The target is a bacterial polysaccharide biosynthesis protein.

Target sequence: MFNKHNELCVVCSAGGHLTEALMAIENIQTPAFVVTYRLPHLVNNPSGYETHFIINPHKNPFKYLVNFIQAFRIYIMKRPKFILSTGSGMTIGMCVIGKLFGSKIIYIETGARIYNPSLTGKFMYYVSDLFIVQWEPLLKHFPRARYGGLLI

Starting minibinder: MKFSEALRRLLGSKFGSRKMIYAMILNELLSEDKEERVENMKKVVEKLIKKSKKKGKDTRPLYYFLEVVEDKYYNN

Predicted complex (target, then binder):
Amino acid sequence: MFNKHNELCVVCSAGGHLTEALMAIENIQTPAFVVTYRLPHLVNNPSGYETHFIINPHKNPFKYLVNFIQAFRIYIMKRPKFILSTGSGMTIGMCVIGKLFGSKIIYIETGARIYNPSLTGKFMYYVSDLFIVQWEPLLKHFPRARYGGLLI
Amino acid sequence: MKFSEALRRLLGSKFGSRKMIYAMILNELLSEDKEERVENMKKVVEKLIKKSKKKGKDTRPLYYFLEVVEDKYYNN
Repeated sequence: MFNKHNELCVVCSAGGHLTEALMAIENIQTPAFVVTYRLPHLVNNPSGYETHFIINPHKNPFKYLVNFIQAFRIYIMKRPKFILSTGSGMTIGMCVIGKLFGSKIIYIETGARIYNPSLTGKFMYYVSDLFIVQWEPLLKHFPRARYGGLLI
Repeated sequence: MKFSEALRRLLGSKFGSRKMIYAMILNELLSEDKEERVENMKKVVEKLIKKSKKKGKDTRPLYYFLEVVEDKYYNN
């Protein structure tokens, strides 16, 4: 079912979320690929990793359906054993699909959230097998989370 | 010395790094068993030793931590 190489899918928004994800995995040995969204005028690979693209749904229900379909196609093609998300809401589809098909889900709450959880983080806390916070006060909201510290 | 104690001592020293902390946390899930966890951590530490040598940094704390990872005590 899974790729025998135990591949890691890194799914995230572009920009700061991607930077956080790449810093978190810099020293692990697990083969990884990236799933993010394509910016219209930035056609280059932003990470140096094998990269696949899904749309950012921007609260549009139809675009959420498209996002889920795109995530499903990538999931079946790559069959990652692990999925790591740093947010935001555009990553939920990939993570839910992965959870349903037996992947282990890792979520890192963004460093921009010091005291109050993100909406995505609140949902992902119940989906993830490993939940990491960058700020210690967030442990009050996520008692089973691991404190990793600030990535950036 | 137990692995958790060795990790705490490294992270409480001036030689610990945030990226090592995340590698250790992630490795708890990414590794399927205790033996794979040890092997993956050895690879992480060896990579950091190589980088530190290239930058001319003191590698003694990393070699100490590598010994802890390899020690039978870690596996007991």

All structures and binding effects here come from computation rather than measurement.

Q: Does K19->R in the binder undermine what the starting design, our first baseline, already does well?

A: No, it is predicted to keep pace. K19, on the binder's second helix, rests against the target's E26 and forms a salt bridge with it. Arginine is also long and positively charged, and it does the same job. With nothing gained, the baseline keeps K19.

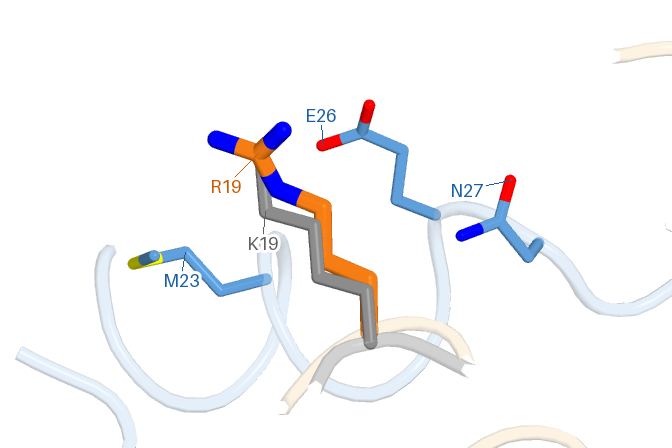
K19->R near the target's M23, E26 and N27, with the old side chain in gray, the new one in orange and target residues in blue. Dashes in these pictures mark polar contacts in a single prediction; the text counts only contacts that most of the models share.

Q: Does E28->D leave the binder's affinity intact?

A: Yes, predicted affinity is intact. E28, on the second helix, pairs with the target's positively charged R146. Aspartate is a carbon shorter but still makes the salt bridge, so this pairing seems to allow some slack in reach. E28 stays.

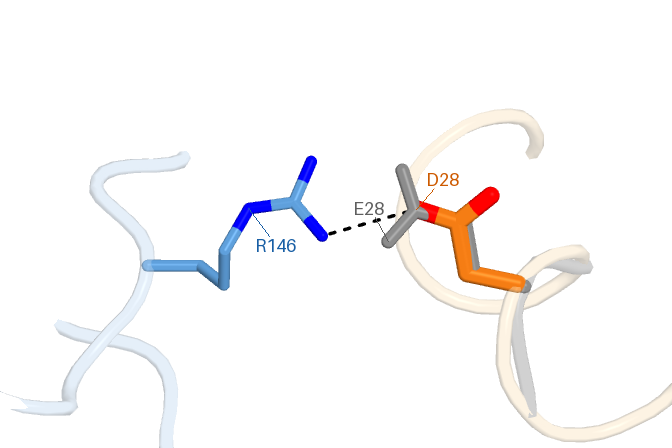
E28->D beside the target's R146.

Q: Is the L29->F mutant predicted to improve on the baseline?

A: No, they are roughly equal. At the end of the second helix, L29 lies against the target's F82, K104, I106 and L130. Phenylalanine keeps those neighbors and reaches D129 too, but the binder's R18 loses touch with target G149, and its L30 with target I28. The gains and losses may cancel, and leucine is retained.

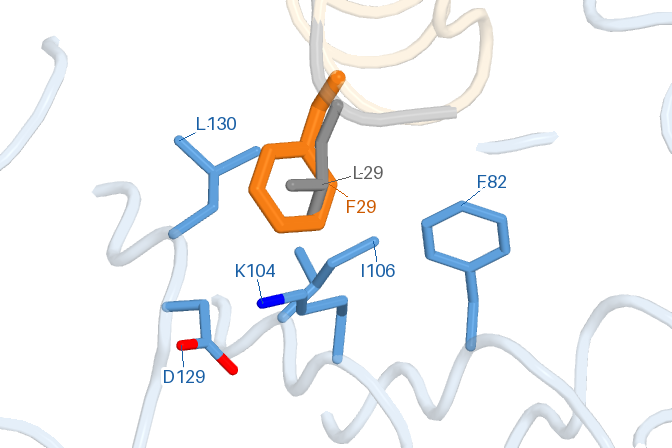
L29->F among the target's F82, K104, I106, D129 and L130.

Q: Does R18->L reduce how well the binder holds onto the target?

A: No, the modelled hold is about the same. R18, on the second helix, leans on the target's G149 and L150, and so does leucine. That suggests arginine's carbon chain matters more here than its charge. The baseline is unchanged.

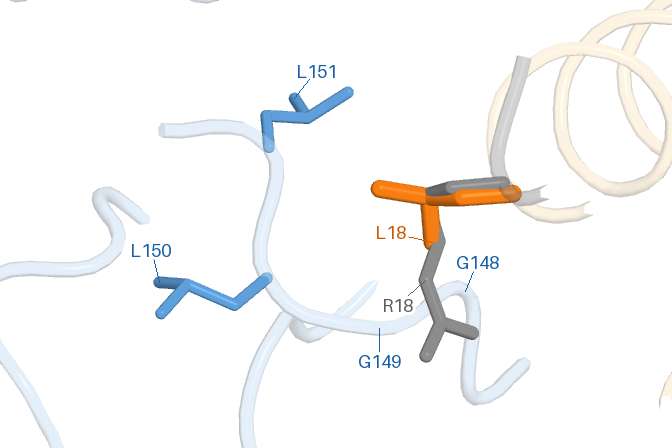
R18->L alongside the target's G148, G149, L150 and L151.

Q: Does K19->W undermine what the baseline does well?

A: Yes, predicted binding is far worse. Lysine had a salt bridge to the target's E26, which a bulky, uncharged tryptophan cannot make. The mutant cannot be placed reliably on the target, so lost charge and crowding are only possible explanations. K19 stays.

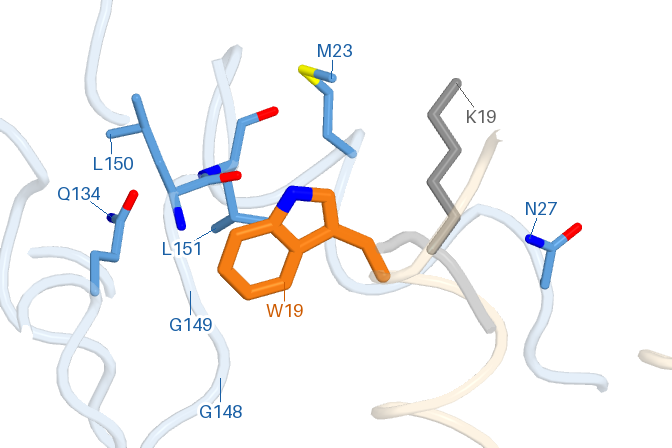
K19->W laid onto the earlier design's pose, with target residues including M23, N27 and L150.

Q: Does affinity survive the K47->A replacement?

A: Yes, computed affinity is essentially unchanged. K47, on the third helix, only grazes the target's E26 and N27, and alanine makes no lasting contact. There was apparently little to lose in this design, and the replacement is not carried forward.

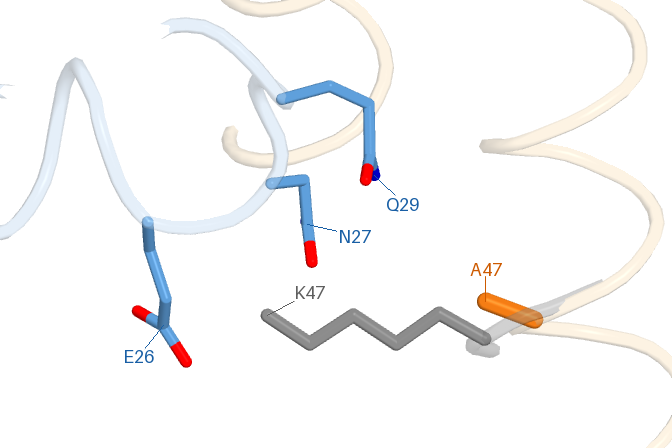
K47->A near the target's E26, N27 and Q29.

Q: Would the L48->Y mutant be an improvement on the baseline?

A: Yes, a large predicted improvement. L48, on the third helix, hardly reaches the target's N27. Tyrosine settles against it and adds a hydrogen bond, a plausible advantage of offering a polar group to an asparagine amide.

The effects spread to the binder's first helix, where R8 gains a salt bridge to target E136 and L11 meets target Y147 and G148. The binder's K43 lets go of target Q29. The gain may reflect this broader fit as well as the new bond. This mutant becomes the baseline.

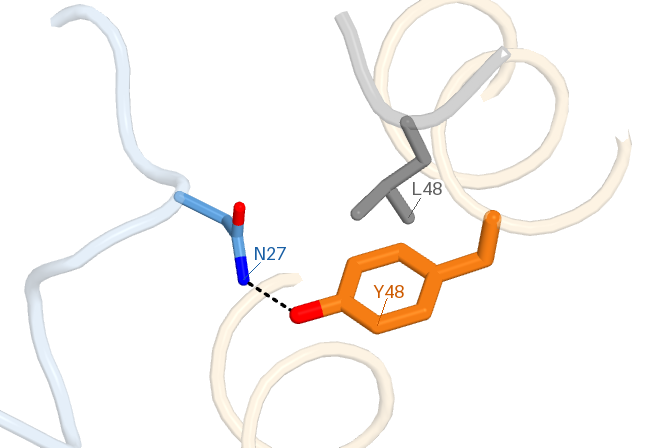
L48->Y beside the target's N27.

Q: Does L11->F loosen the binder's hold?

A: Yes, the predicted hold is reduced. Leucine on the first helix sits against the target's Y147 and G148, whereas phenylalanine finds no stable contact. The binder also loses R8's bridge to target E136 and K19's contact with target M23, although its R18 picks up target L150. The larger ring probably cannot sit where leucine does, so L11 stays.

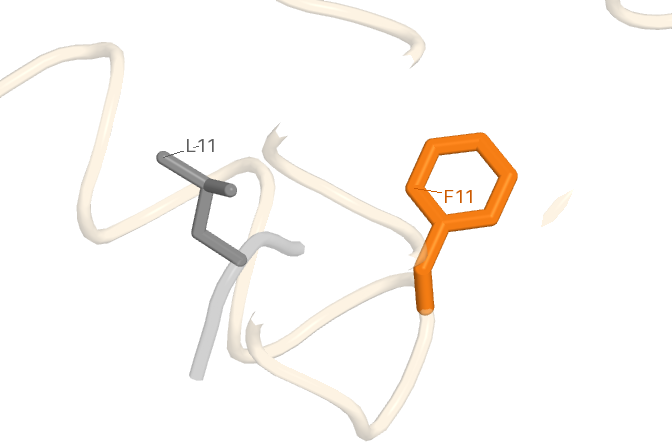
L11->F, with the old binder laid onto the new pose.

Q: Do L26->F and L30->F together undercut the baseline's strengths?

A: Yes, they weaken predicted binding sharply. L26, on the second helix, nestles against the target's I28, L84 and I106, while L30, in the following loop, touches target I28 and F82. The rings reach further across the target: F26 gives up L84 but adds A24, I25, L130 and I132, and F30 adds L8 and I106.

Meanwhile, the binder's R8 and L11 lose their target partners. Extra bulk on this hydrophobic patch may tip the first helix away, though neither replacement can be blamed individually. Both leucines stay.

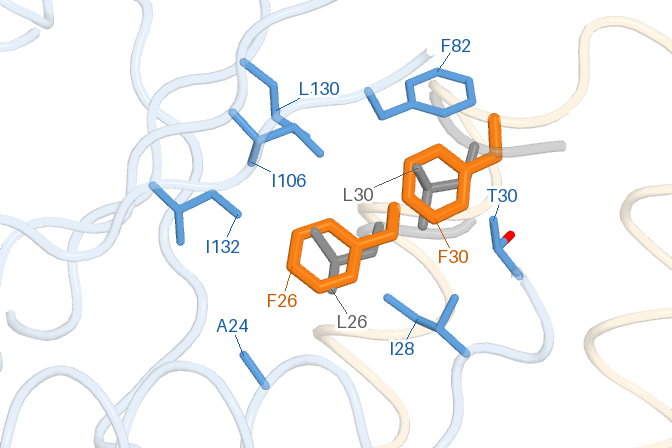
L26->F and L30->F among target residues including A24, I28, F82, I106 and I132.

Q: Does combining R8->S with E32->K leave affinity intact?

A: No, predicted affinity drops. R8 on the first helix had a salt bridge to target E136, and E32, in the loop after the second helix, had one to target K81. Neither new side chain holds a contact. The binder's L11 also leaves target G148, and its R18 shifts from target G149 to L150 and L151.

Serine may be too short, and lysine may be repelled by K81, but this mutant cannot separate those effects. Neither replacement is kept.

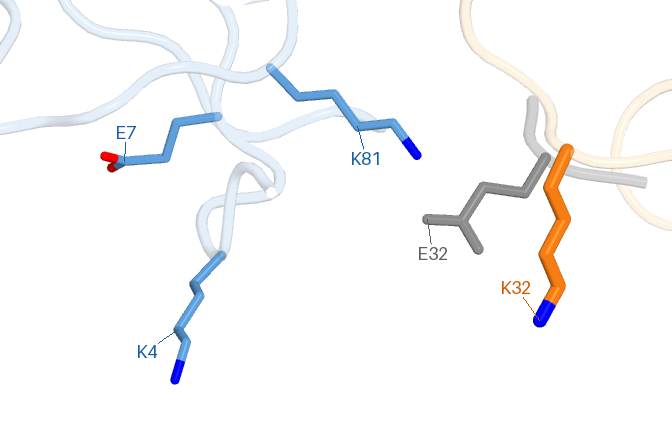
E32->K with the target's K4, E7 and K81.

Q: Is a mutant with I25->K and E32->W expected to beat the baseline?

A: No, it is a large predicted step backward. I25, on the second helix, lies against the target's L130, I132 and R146, and E32 pairs with target K81. No dependable bound structure emerges for the mutant. Lysine would bring a positive charge to a greasy patch beside an arginine, and tryptophan would remove a salt bridge, so either could contribute. The baseline stands.

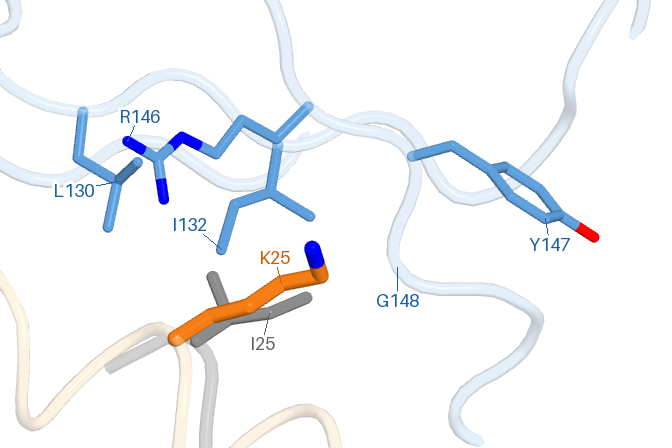
I25->K with the target's L130, I132, R146, Y147 and G148.

Q: Does K19->M reduce the binder's grip on the target?

A: Yes, the modelled grip is weaker. In this baseline, K19 touches the target's M23 and E26 and bridges to the latter. Methionine still touches E26 but loses M23 and the bridge. Target G148 also trades the binder's L11 for its I21. Because methionine resembles lysine in shape, the missing charge is the likely cause. K19 stays.

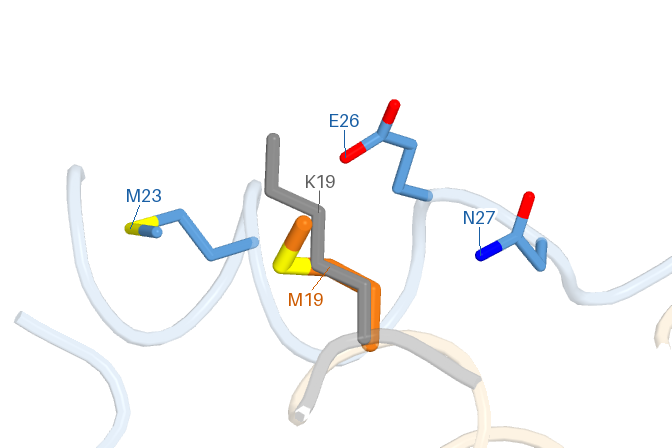
K19->M near the target's M23, E26 and N27.

Q: Does S4->E undermine what the baseline has going for it?

A: No, it builds on it, with better predicted binding. Neither serine nor glutamate at this first-helix position makes a consistent target contact, and the salt bridge from the binder's R8 to target E136 actually disappears. The contacts do not explain the gain. E4 joins Y48 in the baseline.

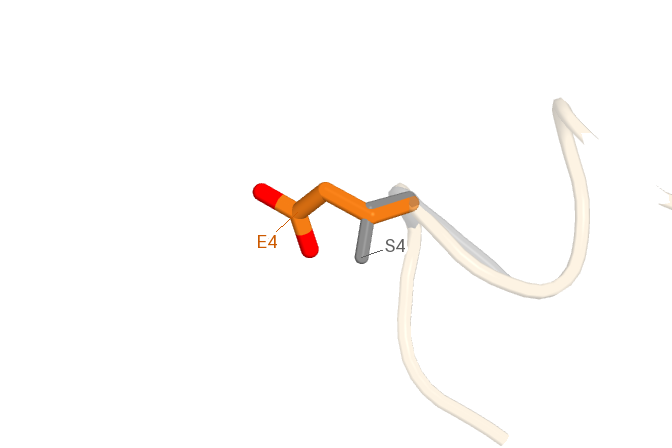
S4->E on the binder.

Q: Do R8->Y and S31->P leave affinity where it was?

A: No, predicted affinity increases. R8 has no regular partner in this baseline, while tyrosine lies against the target's E136 and Y147 and hydrogen-bonds to E136. A ring tipped with a hydroxyl seems well suited to that mix of aromatic and acidic neighbors. In the loop after the second helix, S31 had no lasting contact, and proline just brushes target N6, T30 and F82.

Elsewhere, the binder's K19 gains a backbone hydrogen bond to target N27, and its L30 moves from target I28 to T30. Packing is lost between binder L29 and target F82, and between binder Y48 and target N27. Tyrosine has the more visible role, but proline could help by stiffening the loop, so the credit belongs to the pair. Both enter the baseline.

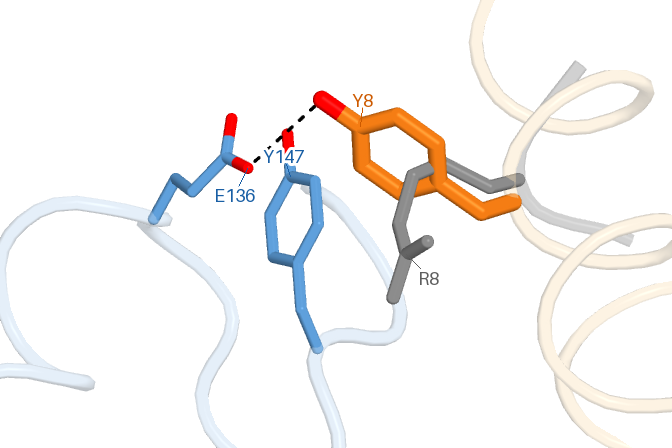
R8->Y beside the target's E136 and Y147.

Q: Is the mutant carrying K19->L and E32->W predicted to be an improvement?

A: No, it is a long step backward. K19 had engaged the target's M23, E26 and N27, and E32 had paired with target K81. Both salt bridges go, neither new residue keeps a contact, and the binder sits differently on the target. This mutant alone cannot show which replacement is responsible, and both are dropped.

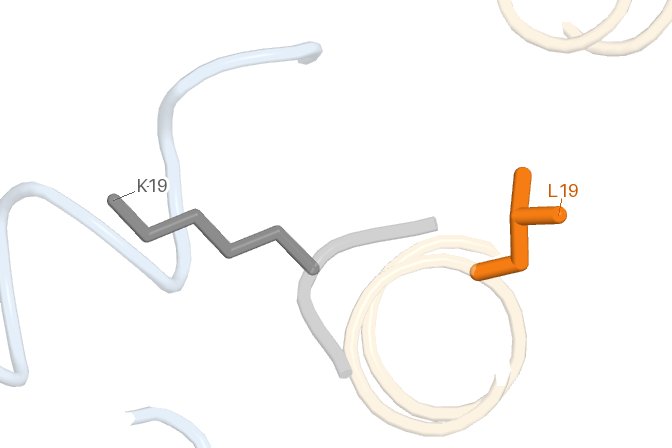
K19->L, with the old binder laid onto the new pose.

Q: Do A23->V and E28->D weaken the binder's hold?

A: Yes, the computed hold is much weaker. A23, on the second helix, only skims the target's A24, N27 and I28, whereas valine presses on N27. D28 keeps the bridge to target R146 and also rests against it. Binder E4 gains a bridge to that same arginine, and binder L30 reaches target I106.

However, the binder's K19 loses its backbone bond to N27, and its Y22 loses packing against target I108 and G149. Since E28->D was harmless alone, branched valine acting as a wedge is the likelier cause, though that comparison used an earlier baseline. Neither is kept.

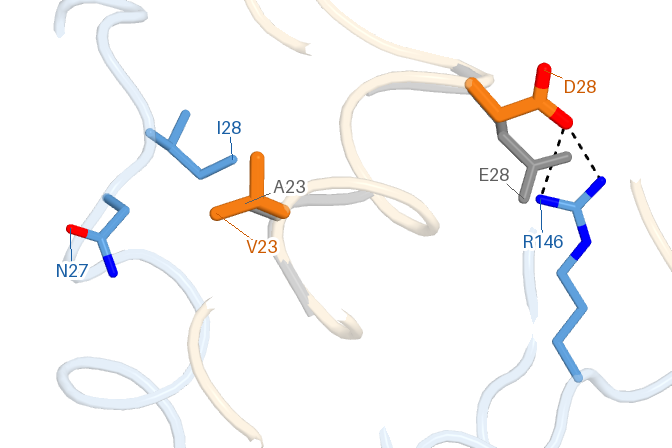
A23->V and E28->D with the target's N27, I28 and R146.

Q: Does R18->S undermine what the baseline does well?

A: Yes, predicted binding is worse. R18 now stretches along the target's G149, L150 and L151 and hydrogen-bonds to the L150 backbone. Serine keeps a bond to that backbone but loses the packing. Further away, binder L29 regains target F82, while binder L30 and E32 lose packing against target T30 and K81, respectively. Leucine was tolerated earlier, so position 18 appears to need enough bulk to cover this loop. R18 stays.

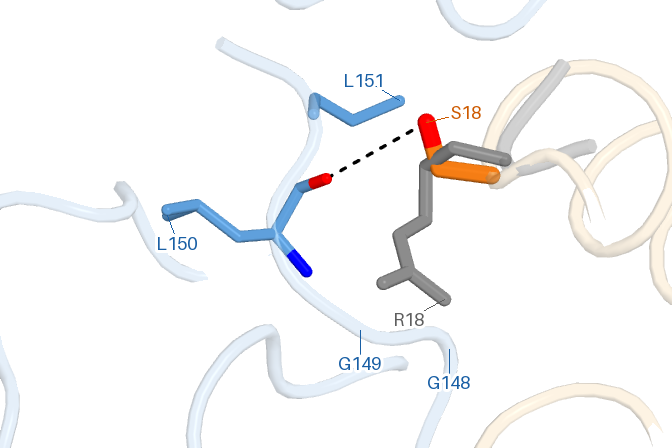
R18->S alongside the target's G148, G149, L150 and L151.

Q: Does K19->L on its own leave affinity intact?

A: No, predicted affinity falls steeply. Leucine keeps none of lysine's contacts with the target's M23, E26 and N27, and the binder again changes position. This replacement is therefore damaging even without E32->W. Of the alternatives tried here, only arginine kept pace, which points to a need for a long, positive side chain facing E26. The baseline keeps lysine.

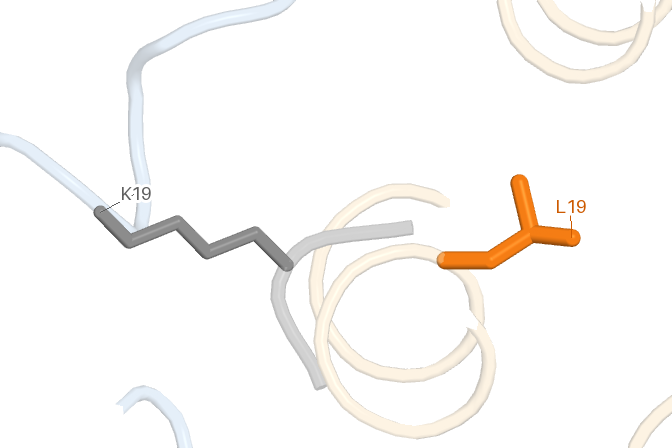
K19->L alone, with the old binder laid onto the new pose.

Q: Does Y22->F reduce how well the binder holds on?

A: Yes, the predicted hold is greatly reduced. Y22, on the second helix, fits among the target's A24, I108, I132, G148, G149 and L151 and hydrogen-bonds to the G149 backbone. Phenylalanine lacks only the hydroxyl, yet it loses that bond and the packing against A24 and G149.

The binder also loses R18's bond to target L150, K19's backbone bond to target N27 and L30's contact with target T30. The hydroxyl probably fixes the ring in place and helps align the surrounding helix. Y22 stays.

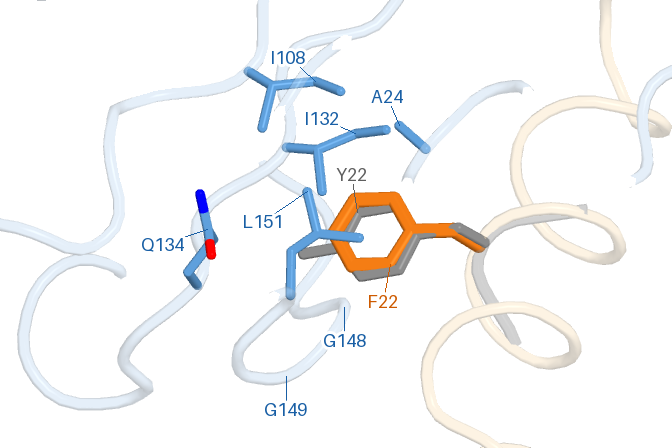
Y22->F among target residues including A24, I108, I132, G149 and L151.

The best design overall carries S4->E, R8->Y, S31->P and L48->Y. It has a confidently modelled interface and is predicted to bind far better than the starting minibinder.

Final sequence: MKFEEALYRLLGSKFGSRKMIYAMILNELLPEDKEERVENMKKVVEKYIKKSKKKGKDTRPLYYFLEVVEDKYYNN

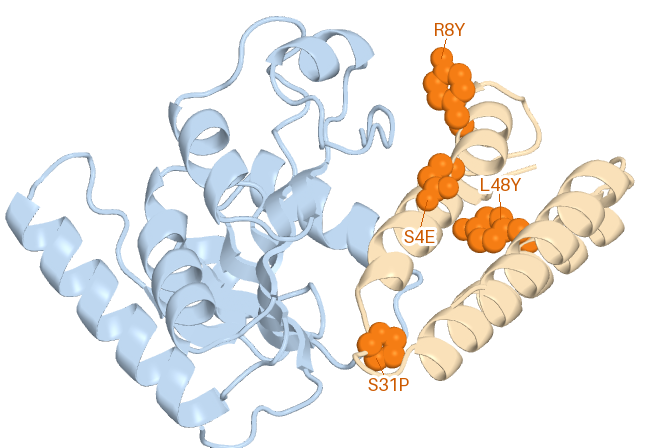
The whole final complex, with the target in pale blue, the binder in pale orange and the side chains that differ from the start as orange spheres.

For this target, the predictions favor an interface built around the binder's second helix. Position 22 calls for tyrosine, with its hydroxyl reaching the target's G149 backbone. Position 19 calls for lysine or arginine opposite target E26, and position 18 for a side chain large enough to lie along target G149 and L150. The binder's I25, L26, L29 and L30 cover the hydrophobic surface around target F82, I106 and L130. At its edges, acidic residues at binder positions 28 and 32 meet target R146 and K81, although position 32 was never changed alone.

The predictions also favor support from the flanking helices: tyrosine at 48 bonding to target N27, and leucine at 11 against target Y147 and G148. Tyrosine at 8, facing target E136, is favored together with proline at 31, and glutamate at 4 helps for reasons the contacts do not reveal.

They disfavor uncharged residues at 19, losing the hydroxyl at 22, shrinking 18 to serine and enlarging 11 to phenylalanine. With less certainty, because the replacements came in pairs, they also argue against valine at 23, lysine at 25, aromatic rings at both 26 and 30, and giving up the acid at 32.